# Fitting an antibody to a lipoyl-binding domain

A lysine flanked by two methionines marks a loop on the target, a lipoyl-binding domain-containing protein. Its side chain offers both a positive charge and a long hydrocarbon stem.

Target sequence: MAEEVHAEIVASVLEVLVKKGDAIAAGDTIVLLESMKMEIPVLAEVAGTIGDVSVSVGDVIQAGDLIAVIDD

Starting antibody Fv: VH: QVQLVQSGAEVKKPGASVKVSCKASGYTFTSSAIHWVRQAPGQGLEWMGYIIIFNGVANYHQNFKDRVTMTRDTSISTAYMELSRLRSDDTAVYYCARFDLNSPDQPPLDPWGQGTTVTVSS VL: DIVMSQSPSSLSASVGDRVTITCKSSQSLLDSDNGNNYLAWYQQKPGKSPKLLIYWASILHSGVPDRFSGSGSGTDFTLTISSLQPEDFATYYCQQSYKGVTFGQGTKLEIK

Modelled complex:
């Protein structure tokens, strides 16, 4: 069962806290975004294993852009 | 038309809690933050914190951190601010204001709700 | 907190006057990476909620008359009303959003 994590907002990527192969729990932070100086964590909604990370620090992302995939 | 409509005036006793609602319309609620700002009678504006709507994560000013809770219900496009252990110097007008996160070109804190008067008296 | 100091605290002026309000921050509001100053100006009339006038120090918000302008960078900012109108009777606030949010103490503009 794979879960795709998509951006809900326009933001820049401040930190990427996961890499492919990491175990992740629901509520864990995948990336930290910044919009207009507000720091905005993107949280995992399900537990699993990170299967892909589609963003890098410094990227500007749009609503709907893929951030990560969580496999299980 | 983008609009924030707040709940009506409240009169409370010291030690009570108040929960103010802020209903959004005319835009994508989940692509926004809601900020809460209060204004005591004859005073300036005091920022209390914000909530990021899509994930419900809040960030509070240190002065309110132990007494304030900000929540939202996305099914009815409504944000909430609850302030507990009220005291007389919490008497103020409480505003919600939108911060649109749908574009990097968007203005900050626009629009504001009409305000909710909270009076704390024995 | 970043402290925002407005000057003057109150001001009397006549219709048609040029009005200048200043705002000074305790820290720079300029993000050197994107070149933006995280500074906004609001107008508040008695019994009403604040209205946004200017953001990013100098960008006029949609629907705001062009007699309003903003300038400055870093720590020193100015709101100017080029020709004061009767409806400009209000209190004006500057606001930083570089780190949290802080407002200036306000400037009350009265008609002479």

None of these antibodies has been made or assayed; all structures and outcomes are computed. Numbering is sequential along each chain, and every candidate is built on the running best and compared with it.

## Candidate 1

Q: What do heavy-chain p.Phe54Leu and light-chain p.Tyr38Arg do together?

A: Predicted affinity falls sharply. Originally, the CDR-H2 phenylalanine covers target Glu8, Ile9 and Ile40, and the CDR-L1 tyrosine meets target Met36 and Lys37. Without these rings the antibody cannot be placed reliably, and neither change can be singled out.

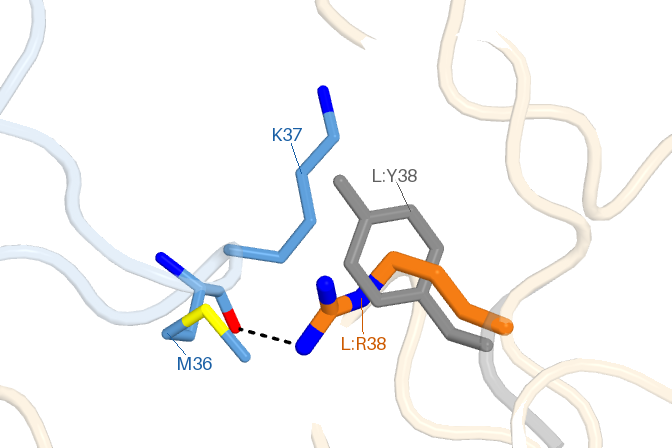
Light-chain p.Tyr38Arg by target Met36 and Lys37, with the old side chain gray, the new orange and the target blue. The close-ups each come from a single predicted structure, whose polar contacts are dashed; the description keeps to bonds found in a majority of the models.

## Candidate 2

Q: How does heavy-chain p.Tyr50Pro fare with light-chain p.Tyr38His?

A: A weaker binder is expected. The CDR-H2 proline still touches target Met38, and the histidine keeps target Met36 and Lys37. New contacts form elsewhere, but heavy-chain His35 loses target Met38 and heavy-chain Pro104 loses target Val10.

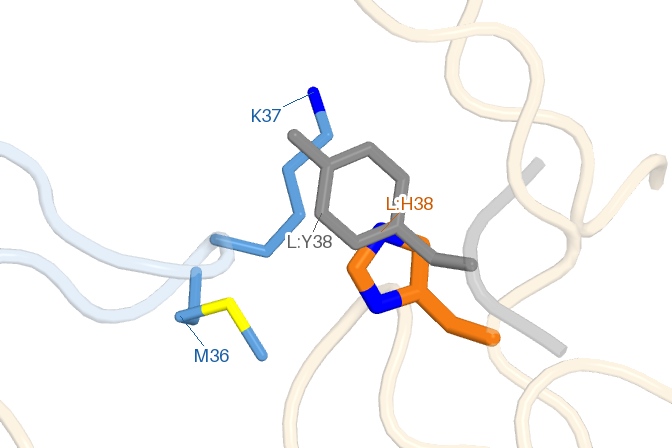
Light-chain p.Tyr38His by target Met36 and Lys37.

## Candidate 3

Q: What about heavy-chain p.Tyr50Asn?

A: Predicted affinity falls. Tyrosine lies against target Met38, whereas asparagine hardly reaches it, and heavy-chain His35 loses that contact too. The methionine probably prefers a broad ring to a short amide.

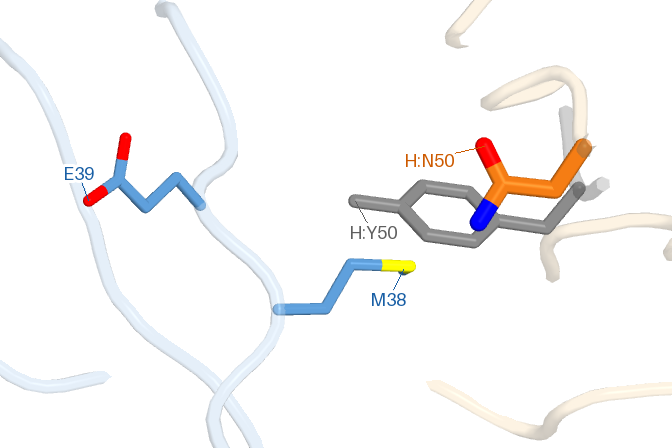
Heavy-chain p.Tyr50Asn near target Met38 and Glu39.

## Candidate 4

Q: What follows from heavy-chain p.Asn55Gln and p.Ser103Asp?

A: This is expected to be a weaker binder. In CDR-H2, glutamine preserves the hydrogen bond to the backbone of target Pro41. In CDR-H3, aspartate gives up only a faint touch on target Val10. These contacts do not explain the decline.

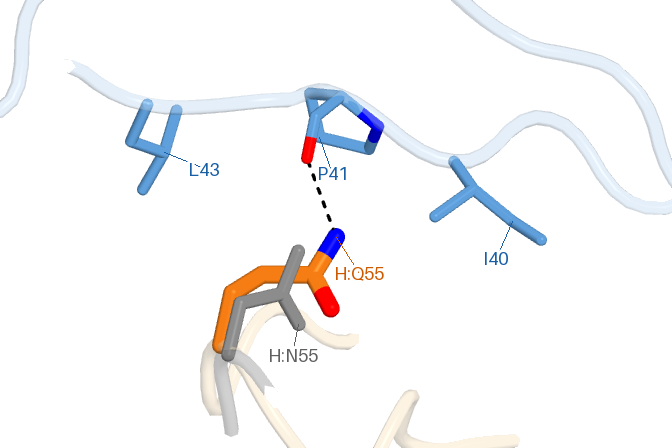
Heavy-chain p.Asn55Gln near target Ile40, Pro41 and Leu43.

## Candidate 5

Q: What does heavy-chain p.Ser103Trp do?

A: Predicted affinity holds steady, and the change is not kept. Serine grazes target Val10, while tryptophan, despite its size, finds no lasting partner.

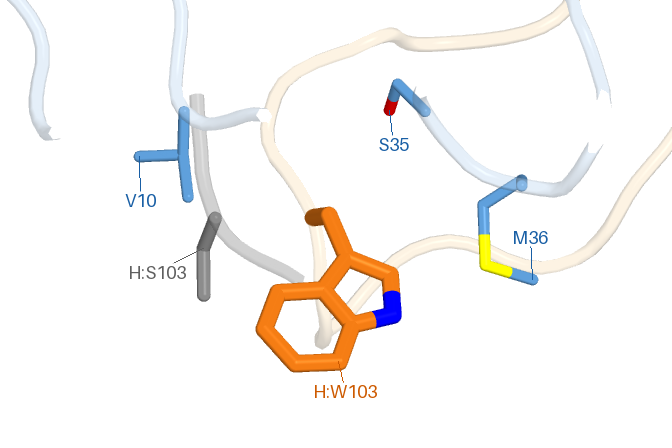
Heavy-chain p.Ser103Trp near target Val10, Ser35 and Met36.

## Candidate 6

Q: How do heavy-chain p.Ile52Glu and light-chain p.Tyr38Met fare?

A: A far weaker binder is expected, with no dependable model of the complex. The CDR-H2 isoleucine originally rests on target Ile40. Putting a charge there may be costly, but so may removing the ring beside target Met36 and Lys37.

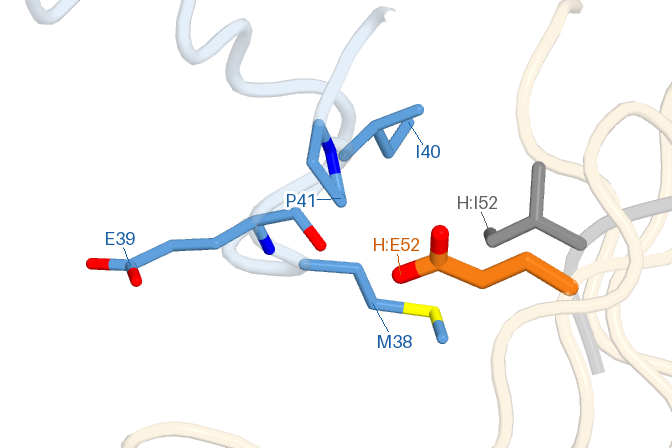
Heavy-chain p.Ile52Glu near target Met38, Glu39, Ile40 and Pro41.

## Candidate 7

Q: What happens with heavy-chain p.Leu101Tyr?

A: Predicted affinity falls. This CDR-H3 leucine touches target Ile9 and makes a backbone-to-backbone hydrogen bond with target Val10. Tyrosine adds target Met38 and Ile40, but Val10 loses both that bond and its contact with heavy-chain Pro104. The larger ring may displace the loop.

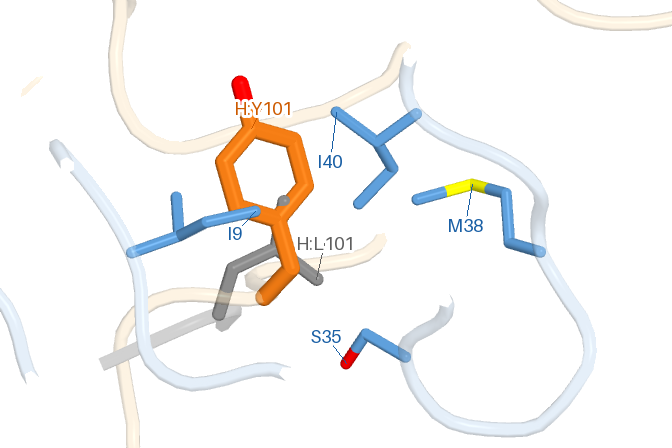
Heavy-chain p.Leu101Tyr among target Ile9, Ser35, Met38 and Ile40.

## Candidate 8

Q: What is the effect of heavy-chain p.Phe54Asn?

A: The antibody is expected to be a weaker binder. It trades the ring's coverage of target Glu8, Ile9 and Ile40 for a hydrogen bond to Glu8, and heavy-chain Leu101 leaves target Ile9. The polar bond apparently cannot repay the lost nonpolar contact.

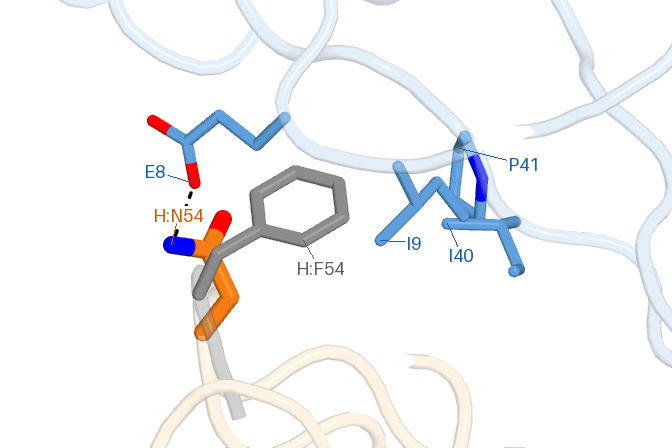
Heavy-chain p.Phe54Asn near target Glu8, Ile9 and Ile40.

## Candidate 9

Q: What comes of heavy-chain p.Ser31Ile with p.Leu101Asn?

A: Predicted affinity falls. In CDR-H1, isoleucine loses serine's faint touch on target Glu8 and Ile9. Asparagine stays against target Ile9, but a hydrogen bond to target Ser35 replaces the one to Val10. That exchange may matter, though it is not isolated here.

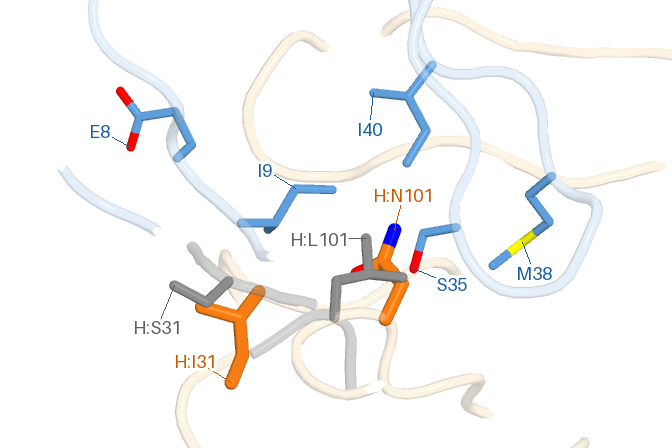
Heavy-chain p.Leu101Asn and p.Ser31Ile near target Glu8, Ile9 and Ser35.

## Candidate 10

Q: How about heavy-chain p.Phe54Ser with p.Asn102Val?

A: The pair is expected to give a weaker binder. Serine retains none of the ring's contacts, while valine in CDR-H3 only skims target Glu8, Ile9 and Val10. Given candidate 8, the missing ring is a plausible cause.

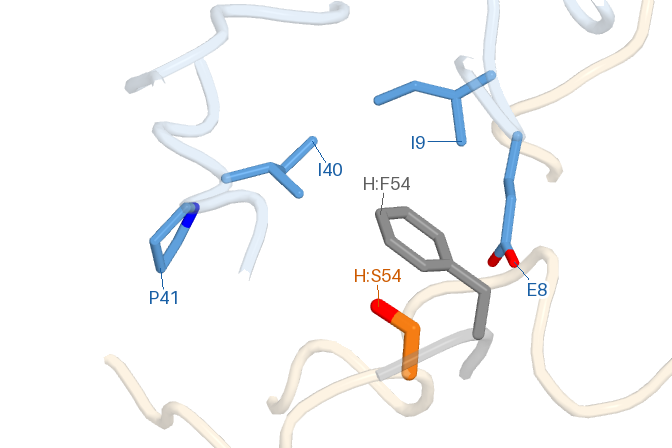
Heavy-chain p.Phe54Ser near target Glu8, Ile9 and Ile40.

## Candidate 11

Q: What does light-chain p.Tyr38Arg do alone?

A: Predicted affinity falls steeply. Arginine still meets target Met36 and Lys37, but its positive charge may repel the lysine. Elsewhere, light-chain Asp33 nears the like-charged target Glu34, and heavy-chain His35 and Pro104 lose target Met38 and Val10, respectively.

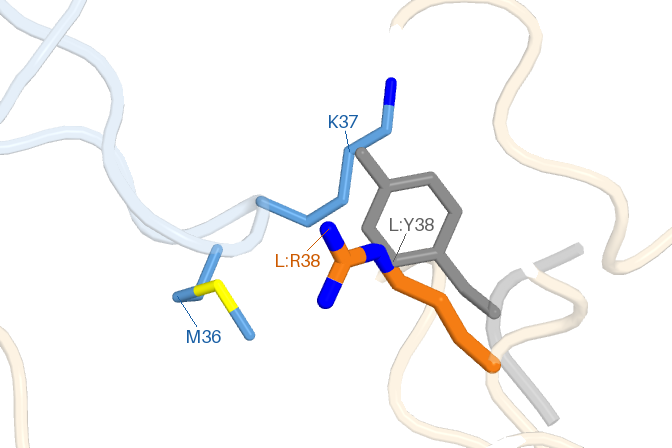
Light-chain p.Tyr38Arg by target Met36 and Lys37.

## Candidate 12

Q: What about light-chain p.Tyr38Trp?

A: Predicted affinity rises, and this replaces the starting design as the running best. Like tyrosine, tryptophan lies against target Met36 and Lys37, perhaps covering them more fully. Target Met36 gains heavy-chain Leu101 and loses light-chain Trp56, while light-chain Asp31 no longer presses against target Lys37.

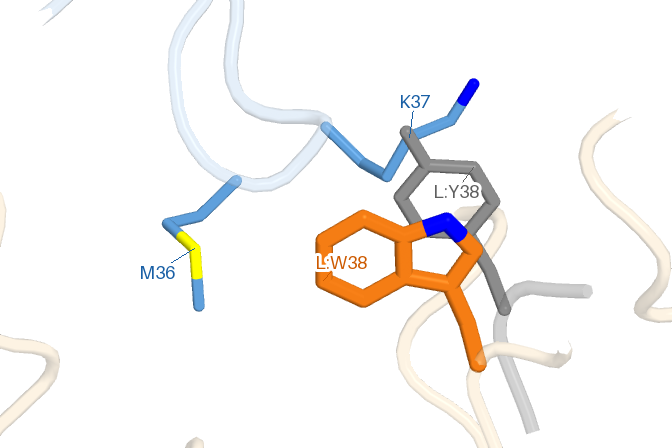
Light-chain p.Tyr38Trp by target Met36 and Lys37.

## Candidate 13

Q: How does light-chain p.Tyr98Phe fare?

A: Predicted affinity is about the same, so tyrosine stays. Either CDR-L3 ring rests against target Lys37, suggesting that the hydroxyl contributes little.

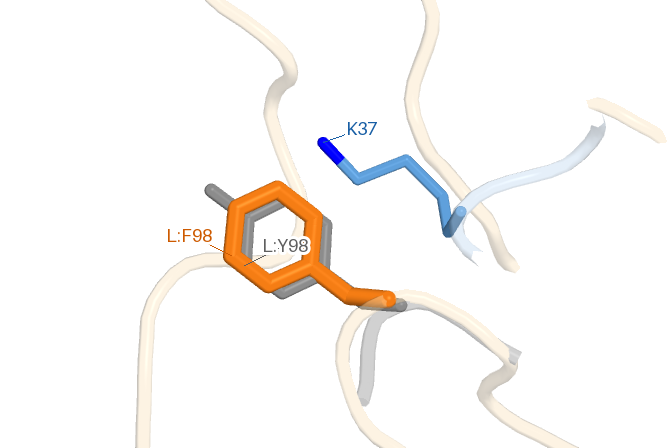
Light-chain p.Tyr98Phe by target Lys37.

## Candidate 14

Q: What happens with heavy-chain p.Pro104Leu?

A: A stronger binder is expected, and the change is carried forward. Leucine keeps proline's contact with target Val10 and also reaches target Ser35. Its longer nonpolar side chain or freer backbone may help CDR-H3 settle.

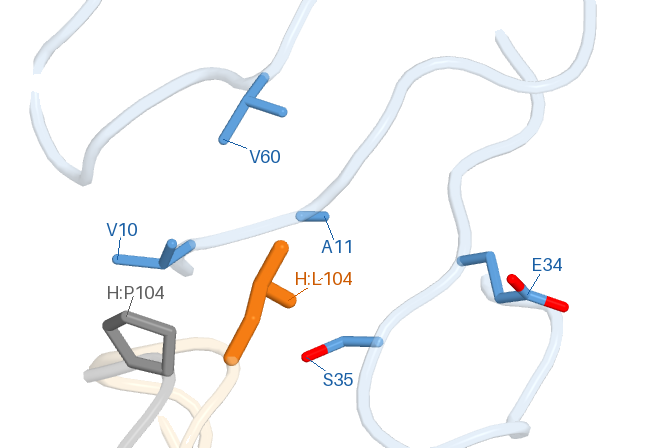
Heavy-chain p.Pro104Leu near target Val10, Ser35 and Val60.

## Candidate 15

Q: What follows from heavy-chain p.Asn102Ser and p.Gln106Asn?

A: Predicted affinity rises, and both join the running best. Before and after shortening, these CDR-H3 side chains merely brush target Val10 and Met36, respectively, and heavy-chain Leu104 now loses target Ser35. The contacts neither explain the gain nor assign it to either change.

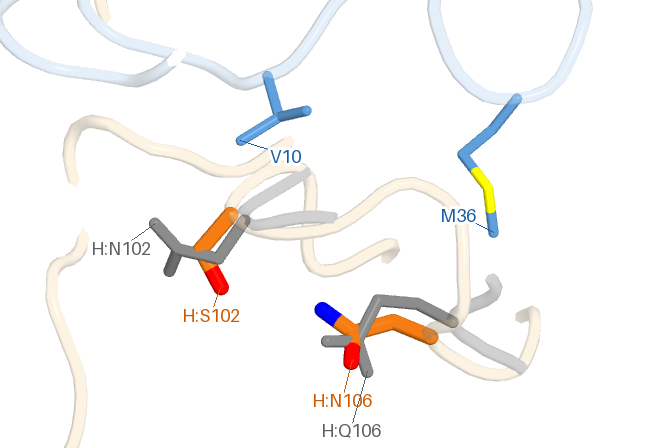
Heavy-chain p.Asn102Ser and p.Gln106Asn near target Val10 and Met36.

## Candidate 16

Q: What is the effect of heavy-chain p.Ser103Asn?

A: A comparable binder is expected, so serine remains. Both residues sit at the fringe, scarcely reaching target Val10 and Met36.

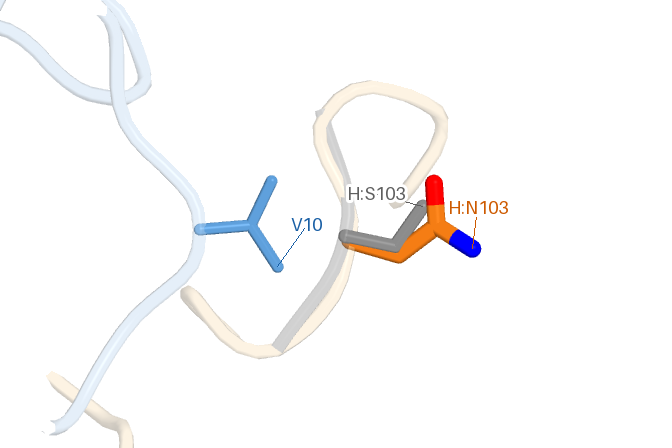
Heavy-chain p.Ser103Asn near target Val10.

## Candidate 17

Q: What does the light-chain reversal p.Trp38Tyr do?

A: Predicted affinity hardly moves, and tryptophan is retained. Tyrosine keeps target Lys37 but loses Met36, while heavy-chain Leu104 regains target Ser35. Tryptophan's earlier advantage may depend on CDR-H3, which has since changed.

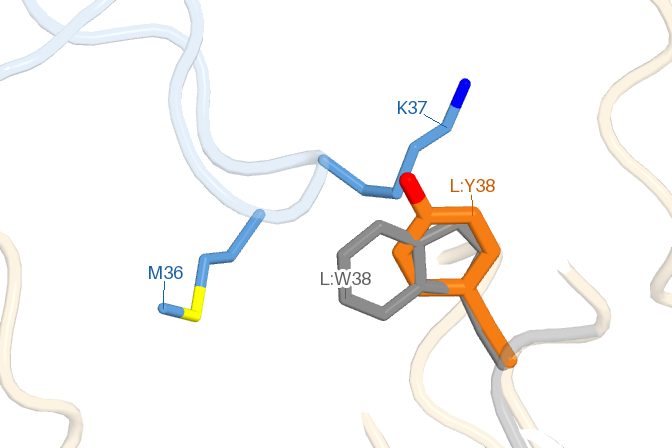
Light-chain p.Trp38Tyr by target Met36 and Lys37.

## Candidate 18

Q: How does heavy-chain p.Asn106Leu fare?

A: Predicted affinity stays level, and the running best stands. Like asparagine, leucine only grazes target Met36, so its nonpolar surface probably goes unused.

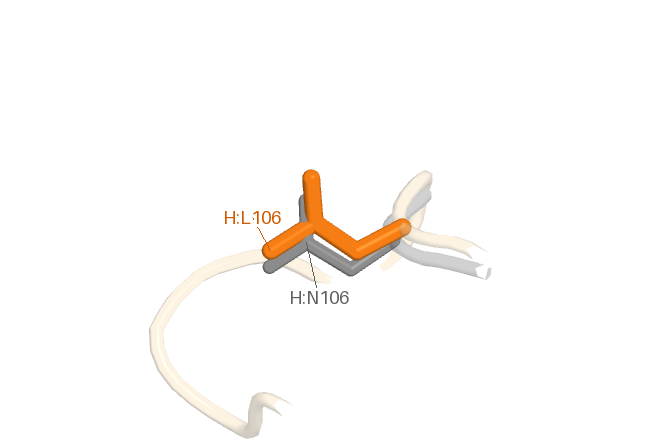
Heavy-chain p.Asn106Leu, with no target residue close enough to draw.

## The resulting design

Candidate 15 is the overall best and is expected to be a far stronger binder than the start. It carries light-chain p.Tyr38Trp and heavy-chain p.Asn102Ser, p.Pro104Leu and p.Gln106Asn.

Final sequence: VH: QVQLVQSGAEVKKPGASVKVSCKASGYTFTSSAIHWVRQAPGQGLEWMGYIIIFNGVANYHQNFKDRVTMTRDTSISTAYMELSRLRSDDTAVYYCARFDLSSLDNPPLDPWGQGTTVTVSS VL: DIVMSQSPSSLSASVGDRVTITCKSSQSLLDSDNGNNWLAWYQQKPGKSPKLLIYWASILHSGVPDRFSGSGSGTDFTLTISSLQPEDFATYYCQQSYKGVTFGQGTKLEIK

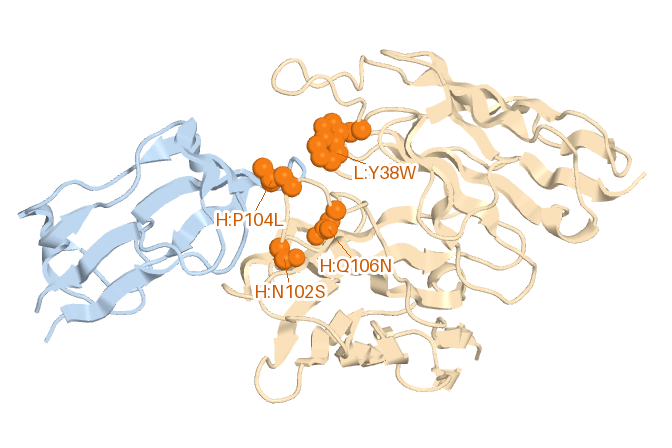
The final complex, with the target pale blue, the antibody pale orange and the changed side chains as orange spheres.

## What this target wants

The predictions favor aromatic rings around the target's Met36, Lys37 and Met38. Light-chain position 38 suits tryptophan or, with the final CDR-H3, tyrosine. Light-chain position 98 accepts tyrosine or phenylalanine, and light-chain Asp31 supplies a salt bridge to the lysine. Heavy-chain Ala33, Tyr50 and Phe99 surround target Met38.

Over target Ile9, Val10 and Ile40, the favored side chains are nonpolar: heavy-chain Ile52, Phe54, Leu101 and Leu104. Heavy-chain Ser31, Asn55 and Leu101 add hydrogen bonds to the target backbone at Glu8, Pro41 and Val10, respectively.

The predictions argue against arginine at light-chain position 38, small polar replacements for heavy-chain Tyr50 or Phe54, and changes that sacrifice the backbone bond to target Val10. Extra bulk at the peripheral heavy-chain positions 103 and 106 brings no predicted gain.